# A minibinder against an Actinomycetaceae DUF1870 family protein

Target sequence: MRSDLNISLTLRSYREALGLTQDEASRYVGVKQATWSRWEGGKSHPQDPNGVIDDLEDIMNFRDEILDELCEVVEHKSAVLGDPTVTLVTYPTDEAFHAANPRAREKNIPSAIHRSAAAICAHLASEDRGITVRLVE

Starting binder: PLSEEIRKVAEKLAEKVRKAVKGESDESEETKEFRLSIEKKAFEFADENGIDPAADGFFKPGSETMIRLLAQVLKDEEDYERAKEVVQ

The two are predicted to dock like this:
């Protein structure tokens, strides 16, 4: 029994932590944005709330993998170039992201996930290694 | 043409890069200096052309983007011949 789980708050909190709009989250799960909005407002509930949470956790795992890869590249690139400032590519659209990342295309991961990972990477690189990351498109 | 031969050498060189990054390298100082020189050229090429070296898991075995960047650098005959010696 998941009686201690507030589905509306959980979905909103997970979505916001991922940096996703309601439109992006609803498209990933395969529902209309209006349906997602009603879920977050407590006006209706998913038929399979654990399945929706699993979908968001899959995105979260994908973001974490990207973050690890970006942090490794940033650190190595800075060392190889001998430059404490490095560029890091970001993607303004899902189309650009999916063209560059076939795994993201296969899983239909929004480009916002890569931008979120890149921003976290930039912060960690600055705090932990003194590396300045310039995000570019 | 030469692209298949260059690619095979680039694949082996990419593995050396991956091992070096993971702290698993057992290479001579001379080999390390060469590898770093090739990596530098690859990163400079990527910057000049807006290529994301992390696009498909930069340090994962078989990263297509890393292999292609190294292969691009190895189109130079001197770099290619040296790389063949290093990856034997």
């Amino acid at each position: 029994m998941r009686s201690d789980l507030n589905i509306s708050l959980t979905l909103r909190s997970y979505r916001e932590a991922l940096g996703l709009t309601q439109d992006e989250a609803s498209r990933y799960v395969g529902v209309k944005q209006a349906t997602w909005s009603r879920w977050e407002g407590g006006k209706s509930h998913p038929q399979d709330p654990n399945g929706v949470i699993d979908d968001l956790e899959d995105i979260m795992n994908f973001r974490d993998e990207i973050l690890d890869e970006l942090c490794e590249v940033v650190e190595h690139k800075s060392a190889v170039l001998g430059d404490p400032t490095v560029t890091l590519v970001t993607y303004p659209t899902d189309e650009a992201f999916h063209a560059a990342n076939p795994r993201a295309r296969e899983k239909n991961i929004p480009s916002a996930i890569h931008r979120s990972a890149a921003a976290i990477c930039a912060h960690l690189a600055s705090e932990d290694r003194g590396i300045t990351v310039r995000l570019v498109e | 043409p030469l692209s298949e031969e260059i690619r095979k050498v680039a694949e082996k060189l990419a593995e050396k890069v991956r091992k070096a990054v993971k702290g698993e390298s057992d290479e001579s100082e001379e080999t390390k200096e060469f590898r770093l020189s090739i990596e530098k050229k690859a990163f400079e090429f990527a910057d000049e052309n807006g290529i994301d070296p992390a696009a498909d898991g930069f340090f994962k075995p078989g990263s297509e983007t890393m292999i292609r960047l190294l292969a691009q650098v190895l189109k130079d005959e001197e770099d290619y011949e040296r790389a063949k010696e290093v990856v034997q």

The structures and binding effects described here were all predicted by computation, and none was measured.

## Trial 1: V17→Y

V17, in the binder's first helix, only grazed target H76. With tyrosine there, predicted affinity was essentially unchanged, and the starting design remained the parent sequence. Y17 found no stable partner. Elsewhere in the binder, F59 lost its packing against target E72, V73 and H76, while F58 picked up E72 and H76, so one ring may have compensated for the other.

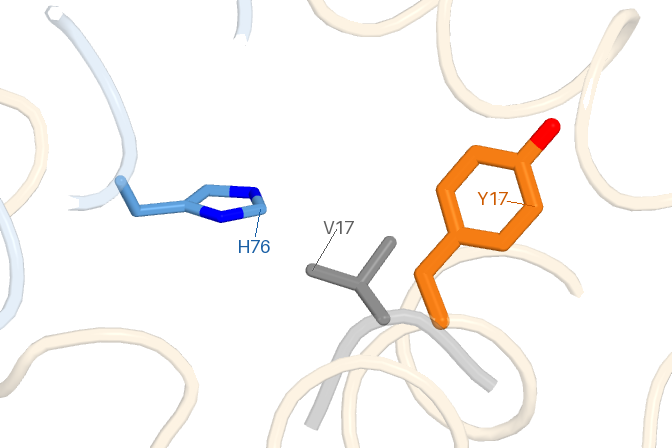
Binder change V17→Y near target H76, with the old side chain in gray, the new one in orange and target residues in blue. In every panel, a dashed line is a polar contact in that particular model; the text follows the consensus of the predictions, so the two can differ.

## Trial 2: F43→L + A55→G

F43, in the binder's second helix, lay against target H76, K77, V80 and L81. Binder loop residue A55 packed on target A100 and made a backbone hydrogen bond to N101. The double variant was predicted to bind more weakly. L43 no longer reached H76, and G55 kept the hydrogen bond but lost A100. Both changes removed nonpolar surface, and either could have been responsible.

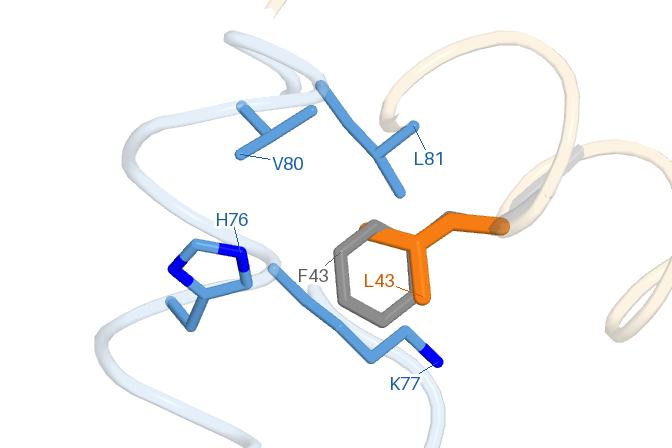
Binder change F43→L with target H76, K77, V80 and L81.

## Trial 3: F43→V

This time binder F43 alone was changed, exchanging the ring that spanned target H76, K77, V80 and L81 for a short, branched side chain. The modelled interaction got weaker. V43 touched only K77 and L81. Binder K40 gained a contact with target V80, but binder V21 came off H76. Valine was probably too small to cover this stretch of the target helix.

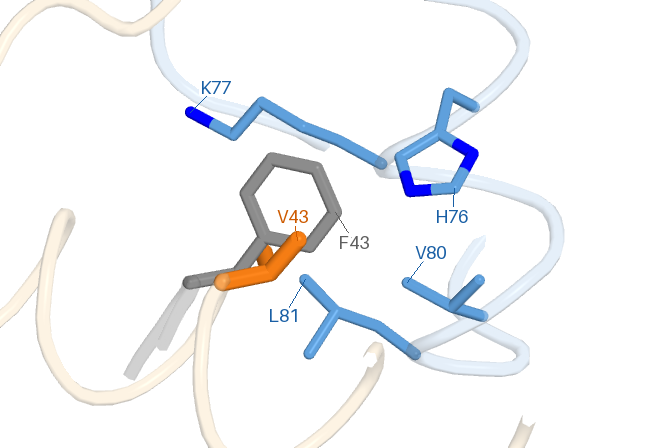
Binder change F43→V with target H76, K77, V80 and L81.

## Trial 4: V17→A + F58→S

Binder V17 sat at the edge of target H76, while F58, in the binder's loop, packed on target V73. Predicted affinity decreased sharply, and the complex could not be modelled with confidence. Replacing an aromatic ring with a small polar group may have uncovered V73, but shrinking V17 could also have loosened the binder's own packing. The two effects could not be separated.

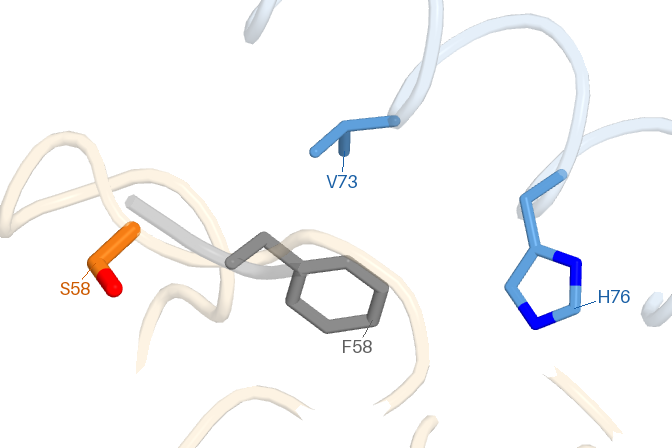
Binder change F58→S with target V73 and H76.

## Trial 5: K60→R

K60, in the binder's loop, formed a salt bridge with target E69. The arginine variant ranked about level with the parent sequence and was not kept. R60 bridged both E65 and E69, but also came close to the positive charge of target R103. That repulsion may have offset the added attraction.

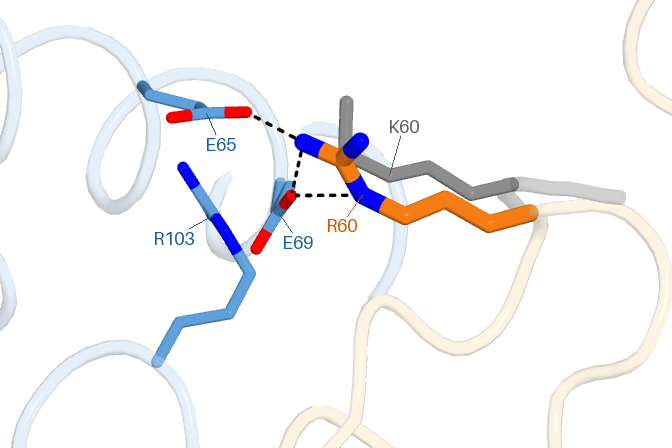
Binder change K60→R with target E65, E69 and R103.

## Trial 6: D47→E

From the binder's second helix, D47 made a salt bridge with target K77 and a hydrogen bond to T87 on a target strand. Glutamate gave a poorer predicted binder. The salt bridge survived, but the hydrogen bond did not. With the charge unchanged, the likely cause was the extra methylene, which would misplace the carboxylate for engaging both partners.

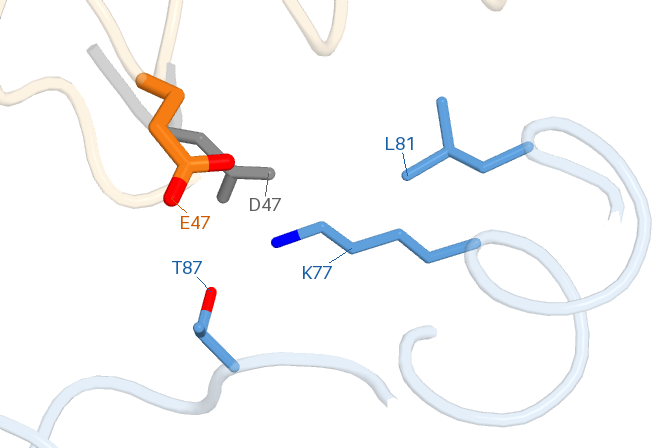
Binder change D47→E with target K77, L81 and T87.

## Trial 7: E39→D + F43→L

Binder E39 hydrogen-bonded to target H76 and packed against H76 and V80. One helical turn along, F43 covered those same residues as well as K77 and L81. The variant ranked far worse, with no reliable binding arrangement. L43 had been compatible with a defined complex in trial 2, which cast suspicion on the shorter reach of D39. Aspartate was not tested alone, however, and the damage may have come from weakening two neighbouring contacts together.

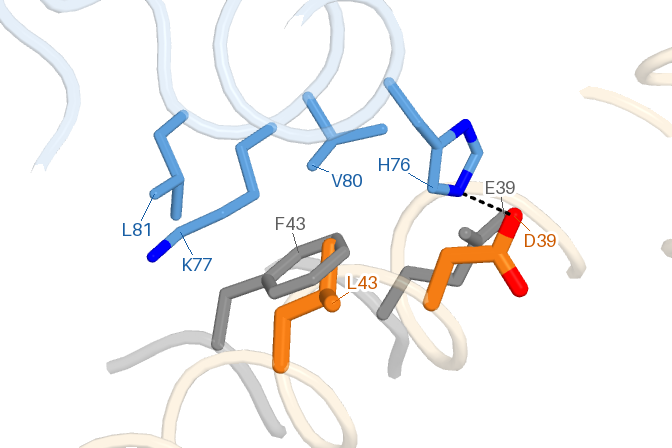
Binder changes E39→D and F43→L with target H76, K77, V80 and L81.

## Trial 8: A55→Y

The methyl group of binder A55 rested on target A100, and its backbone hydrogen-bonded to N101. With tyrosine, predicted affinity decreased. Y55 kept the hydrogen bond and packed on N101, but gave up A100. Glycine had lost that same contact in trial 2, suggesting that alanine was about the right size here.

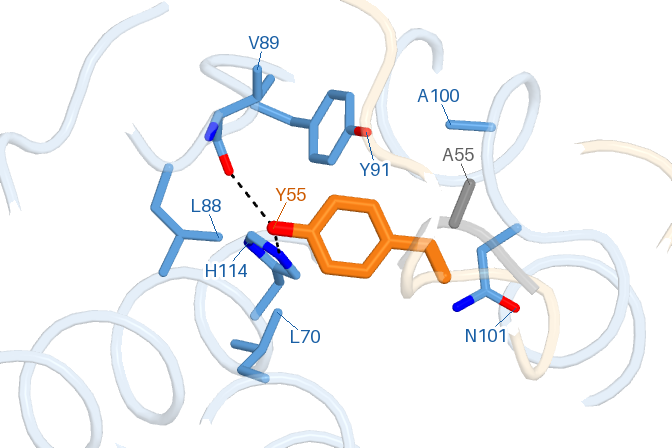
Binder change A55→Y amid target residues including Y91, A100 and N101.

## Trial 9: K22→N + K60→R

Both binder lysines made salt bridges, K22 from the first helix to target E72, and K60 to target E69. The modelled interaction was about as strong as before, and the parent sequence stayed in place. N22 had no lasting target contact. R60 again paired with E65 and E69, this time also packing against the like-charged R103. Since K60→R alone had been neutral, the K22 salt bridge appeared dispensable.

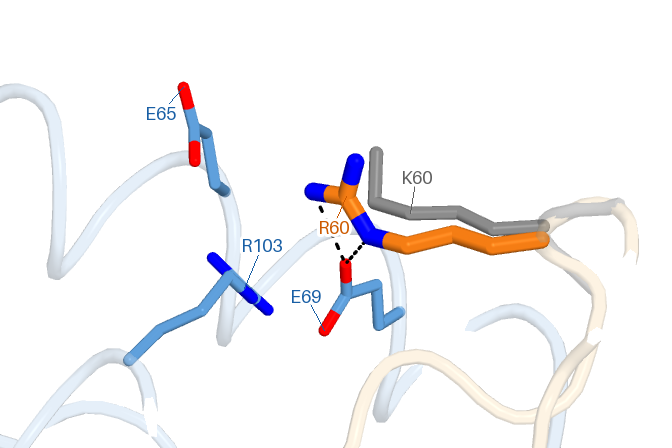
Binder change K60→R with target E65, E69 and R103.

## Trial 10: A54→K

A54, in the binder's loop, packed on target V73. The lysine variant was predicted to bind much more weakly, and its position on the target was uncertain. A long, charged side chain was probably hard to accommodate where a methyl group had met a nonpolar surface.

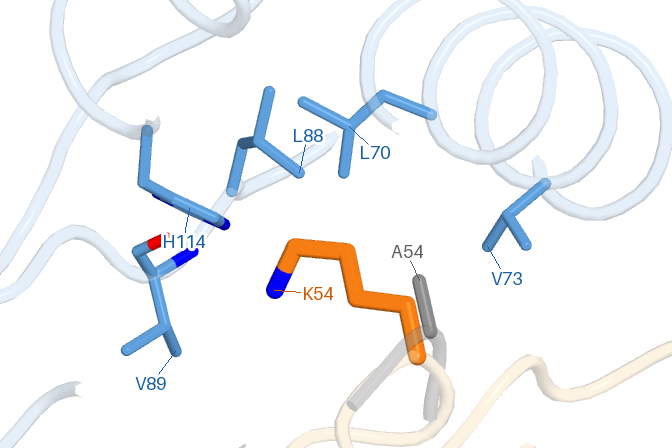
Binder change A54→K with target L70, V73, L88, V89 and H114.

## Trial 11: I51→T

Binder loop residue I51 made only glancing contact with target V89. Threonine left predicted affinity about where it had been and was not carried forward. T51 made no consistent target contact, while binder V21 gained packing on target E72 and binder P53 on V73. Position 51 seemed to contribute little directly.

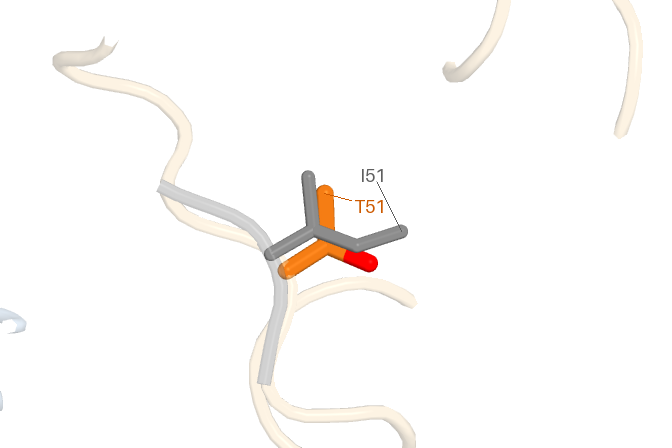
Binder change I51→T, with no target residue near enough to be drawn.

## Trial 12: F43→R

Here arginine replaced the binder ring that lay across target H76, K77, V80 and L81. The modelled interaction got much weaker, and no dependable complex emerged. Arginine had the length, but would have put a positive charge beside K77 and against two hydrophobic residues. Taken with the valine result, this suggested that the site needed both bulk and nonpolar character.

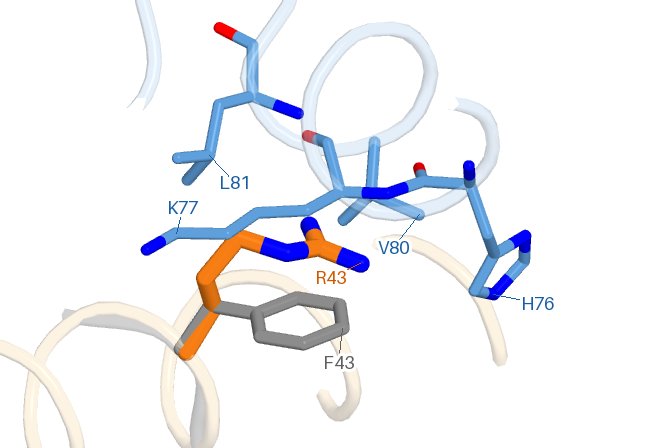
Binder change F43→R, overlaid on the parent sequence's pose, with target H76, K77, V80 and L81.

## Trial 13: E39→K

This change reversed the charge of binder E39, which hydrogen-bonded to target H76 and lay against H76 and V80. The result was a far poorer predicted binder that could not be placed confidently on the target. Lysine could still offer an aliphatic stem, but could not accept a hydrogen bond from histidine. A carboxylate held at the right distance probably mattered, which would also fit trial 7.

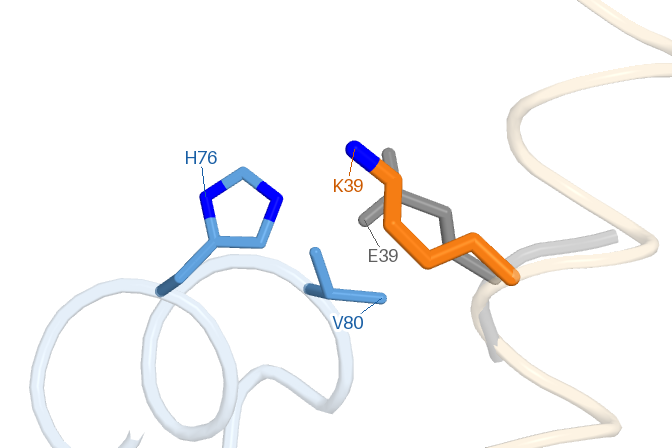
Binder change E39→K with target H76 and V80.

## Trial 14: P1→G

P1, at the binder's N-terminus, had no persistent contact with the target. With glycine, predicted affinity increased, and this variant became the parent sequence. G1 had no steady target contact either, so the contacts did not explain the gain.

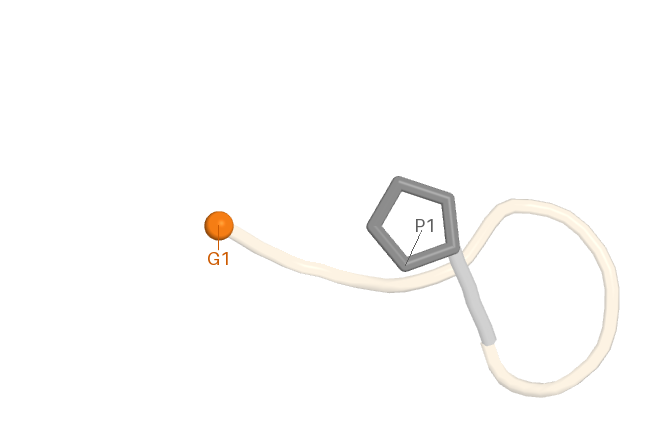
Binder change P1→G, with the old binder overlaid on the new pose and no target residue near enough to be drawn.

## Trial 15: P53→A + K75→S

In the new parent sequence, binder loop residue P53 packed on target V73, while K75, in the binder's third helix, had no regular target partner. The double variant was predicted to bind more tightly, and both changes were carried forward alongside G1. A53 only brushed V73, S75 made no stable target contact, and binder V21 gained packing on target E72. Removing the proline may have let the loop settle differently, but neither change could be credited individually.

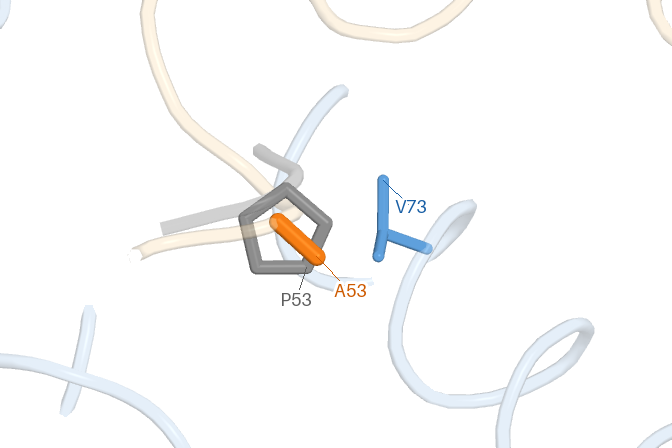
Binder change P53→A with target V73.

## Trial 16: E44→Q + A53→K

Binder E44, in the second helix, lightly touched target L81, and the newly introduced A53 lightly touched target V73. This variant ranked far worse than the parent sequence. Q44 still skimmed L81, whereas K53 packed on target A100. Binder D52 lost both its hydrogen bond and its packing with target Y91, and binder K60 lost a salt bridge to target E65 that was present in the parent. Lysine may have displaced the loop, although a contribution from neutralizing E44 could not be excluded.

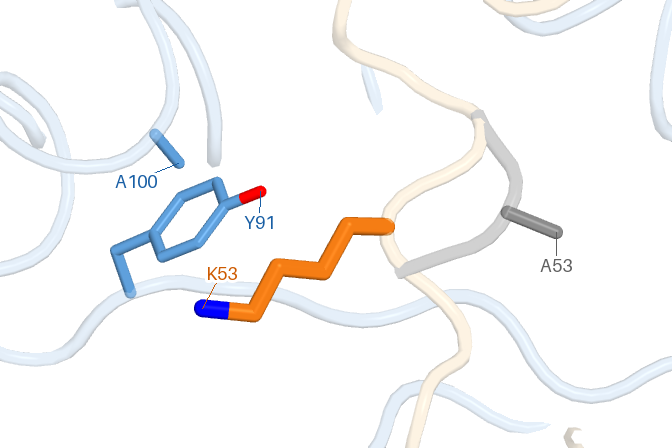
Binder change A53→K with target Y91 and A100.

## Trial 17: E39→I + A54→W

Binder E39 supplied a hydrogen bond to target H76 and packing on H76 and V80, while binder A54 sat against target V73. Predicted affinity decreased steeply, leaving no trustworthy model of the complex, and the parent sequence was retained. Isoleucine could not make the hydrogen bond, and tryptophan was probably too bulky for the space beside V73. Either might have been enough, since both positions had been sensitive to lysine.

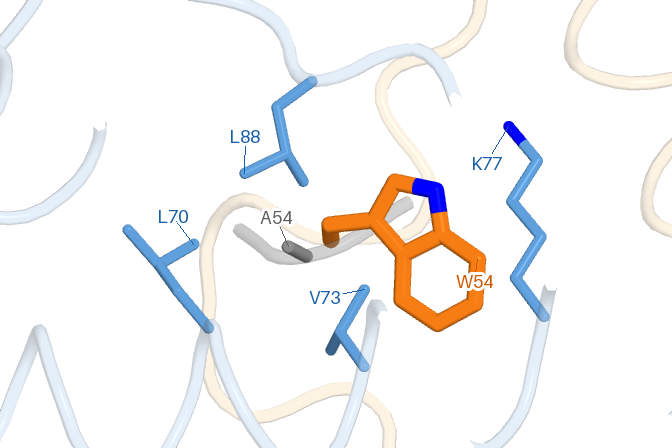
Binder change A54→W with target L70, V73, K77 and L88.

## The final design and what this target favors

The best design came from trial 15 and carried P1→G + P53→A + K75→S. It ranked far better than the starting binder, and its interface was predicted with confidence.

Final sequence: GLSEEIRKVAEKLAEKVRKAVKGESDESEETKEFRLSIEKKAFEFADENGIDAAADGFFKPGSETMIRLLAQVLSDEEDYERAKEVVQ

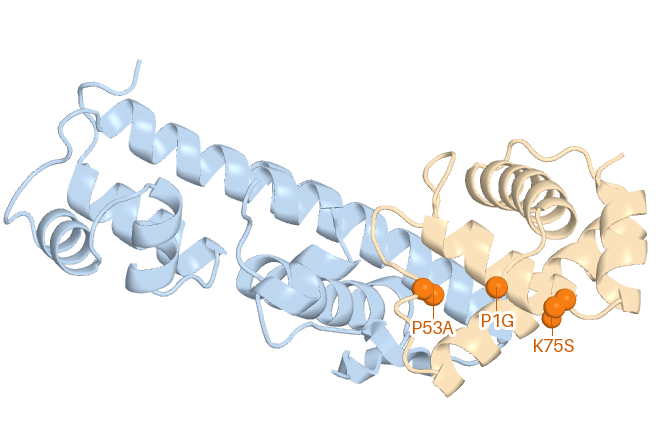
The final complex, with the target in pale blue, the binder in pale orange and the side chains that differ from the start as orange spheres.

The predictions favored keeping the original cover on the target helix from E72 to L81. That meant a large nonpolar ring at binder position 43 across H76, K77, V80 and L81, glutamate at 39 to hydrogen-bond with H76, and the shorter aspartate at 47 to engage both K77 and T87. Binder V21 and F59 added packing on E72 and H76, and F58 and F59 lay against V73, although none of these was changed alone.

In the binder's loop, the predictions favored alanine at 54, against target V73, and at 55, with alanine also present at 53 in the best design. Lysine and arginine served about equally at 60, facing target E65 and E69. Binder D52 held target V89 and Y91, and D56 packed on P102 and paired with R103, though neither was varied. Positions 17, 22 and 51 each tolerated a substitution, and none of the retained changes made a new target contact through its own side chain.

The changes to avoid, by these predictions, were a positive charge at binder positions 39, 43 or 54, a smaller side chain at 43, a longer acid at 47, and added bulk across 53 to 55, where every variant with a large side chain ranked worse.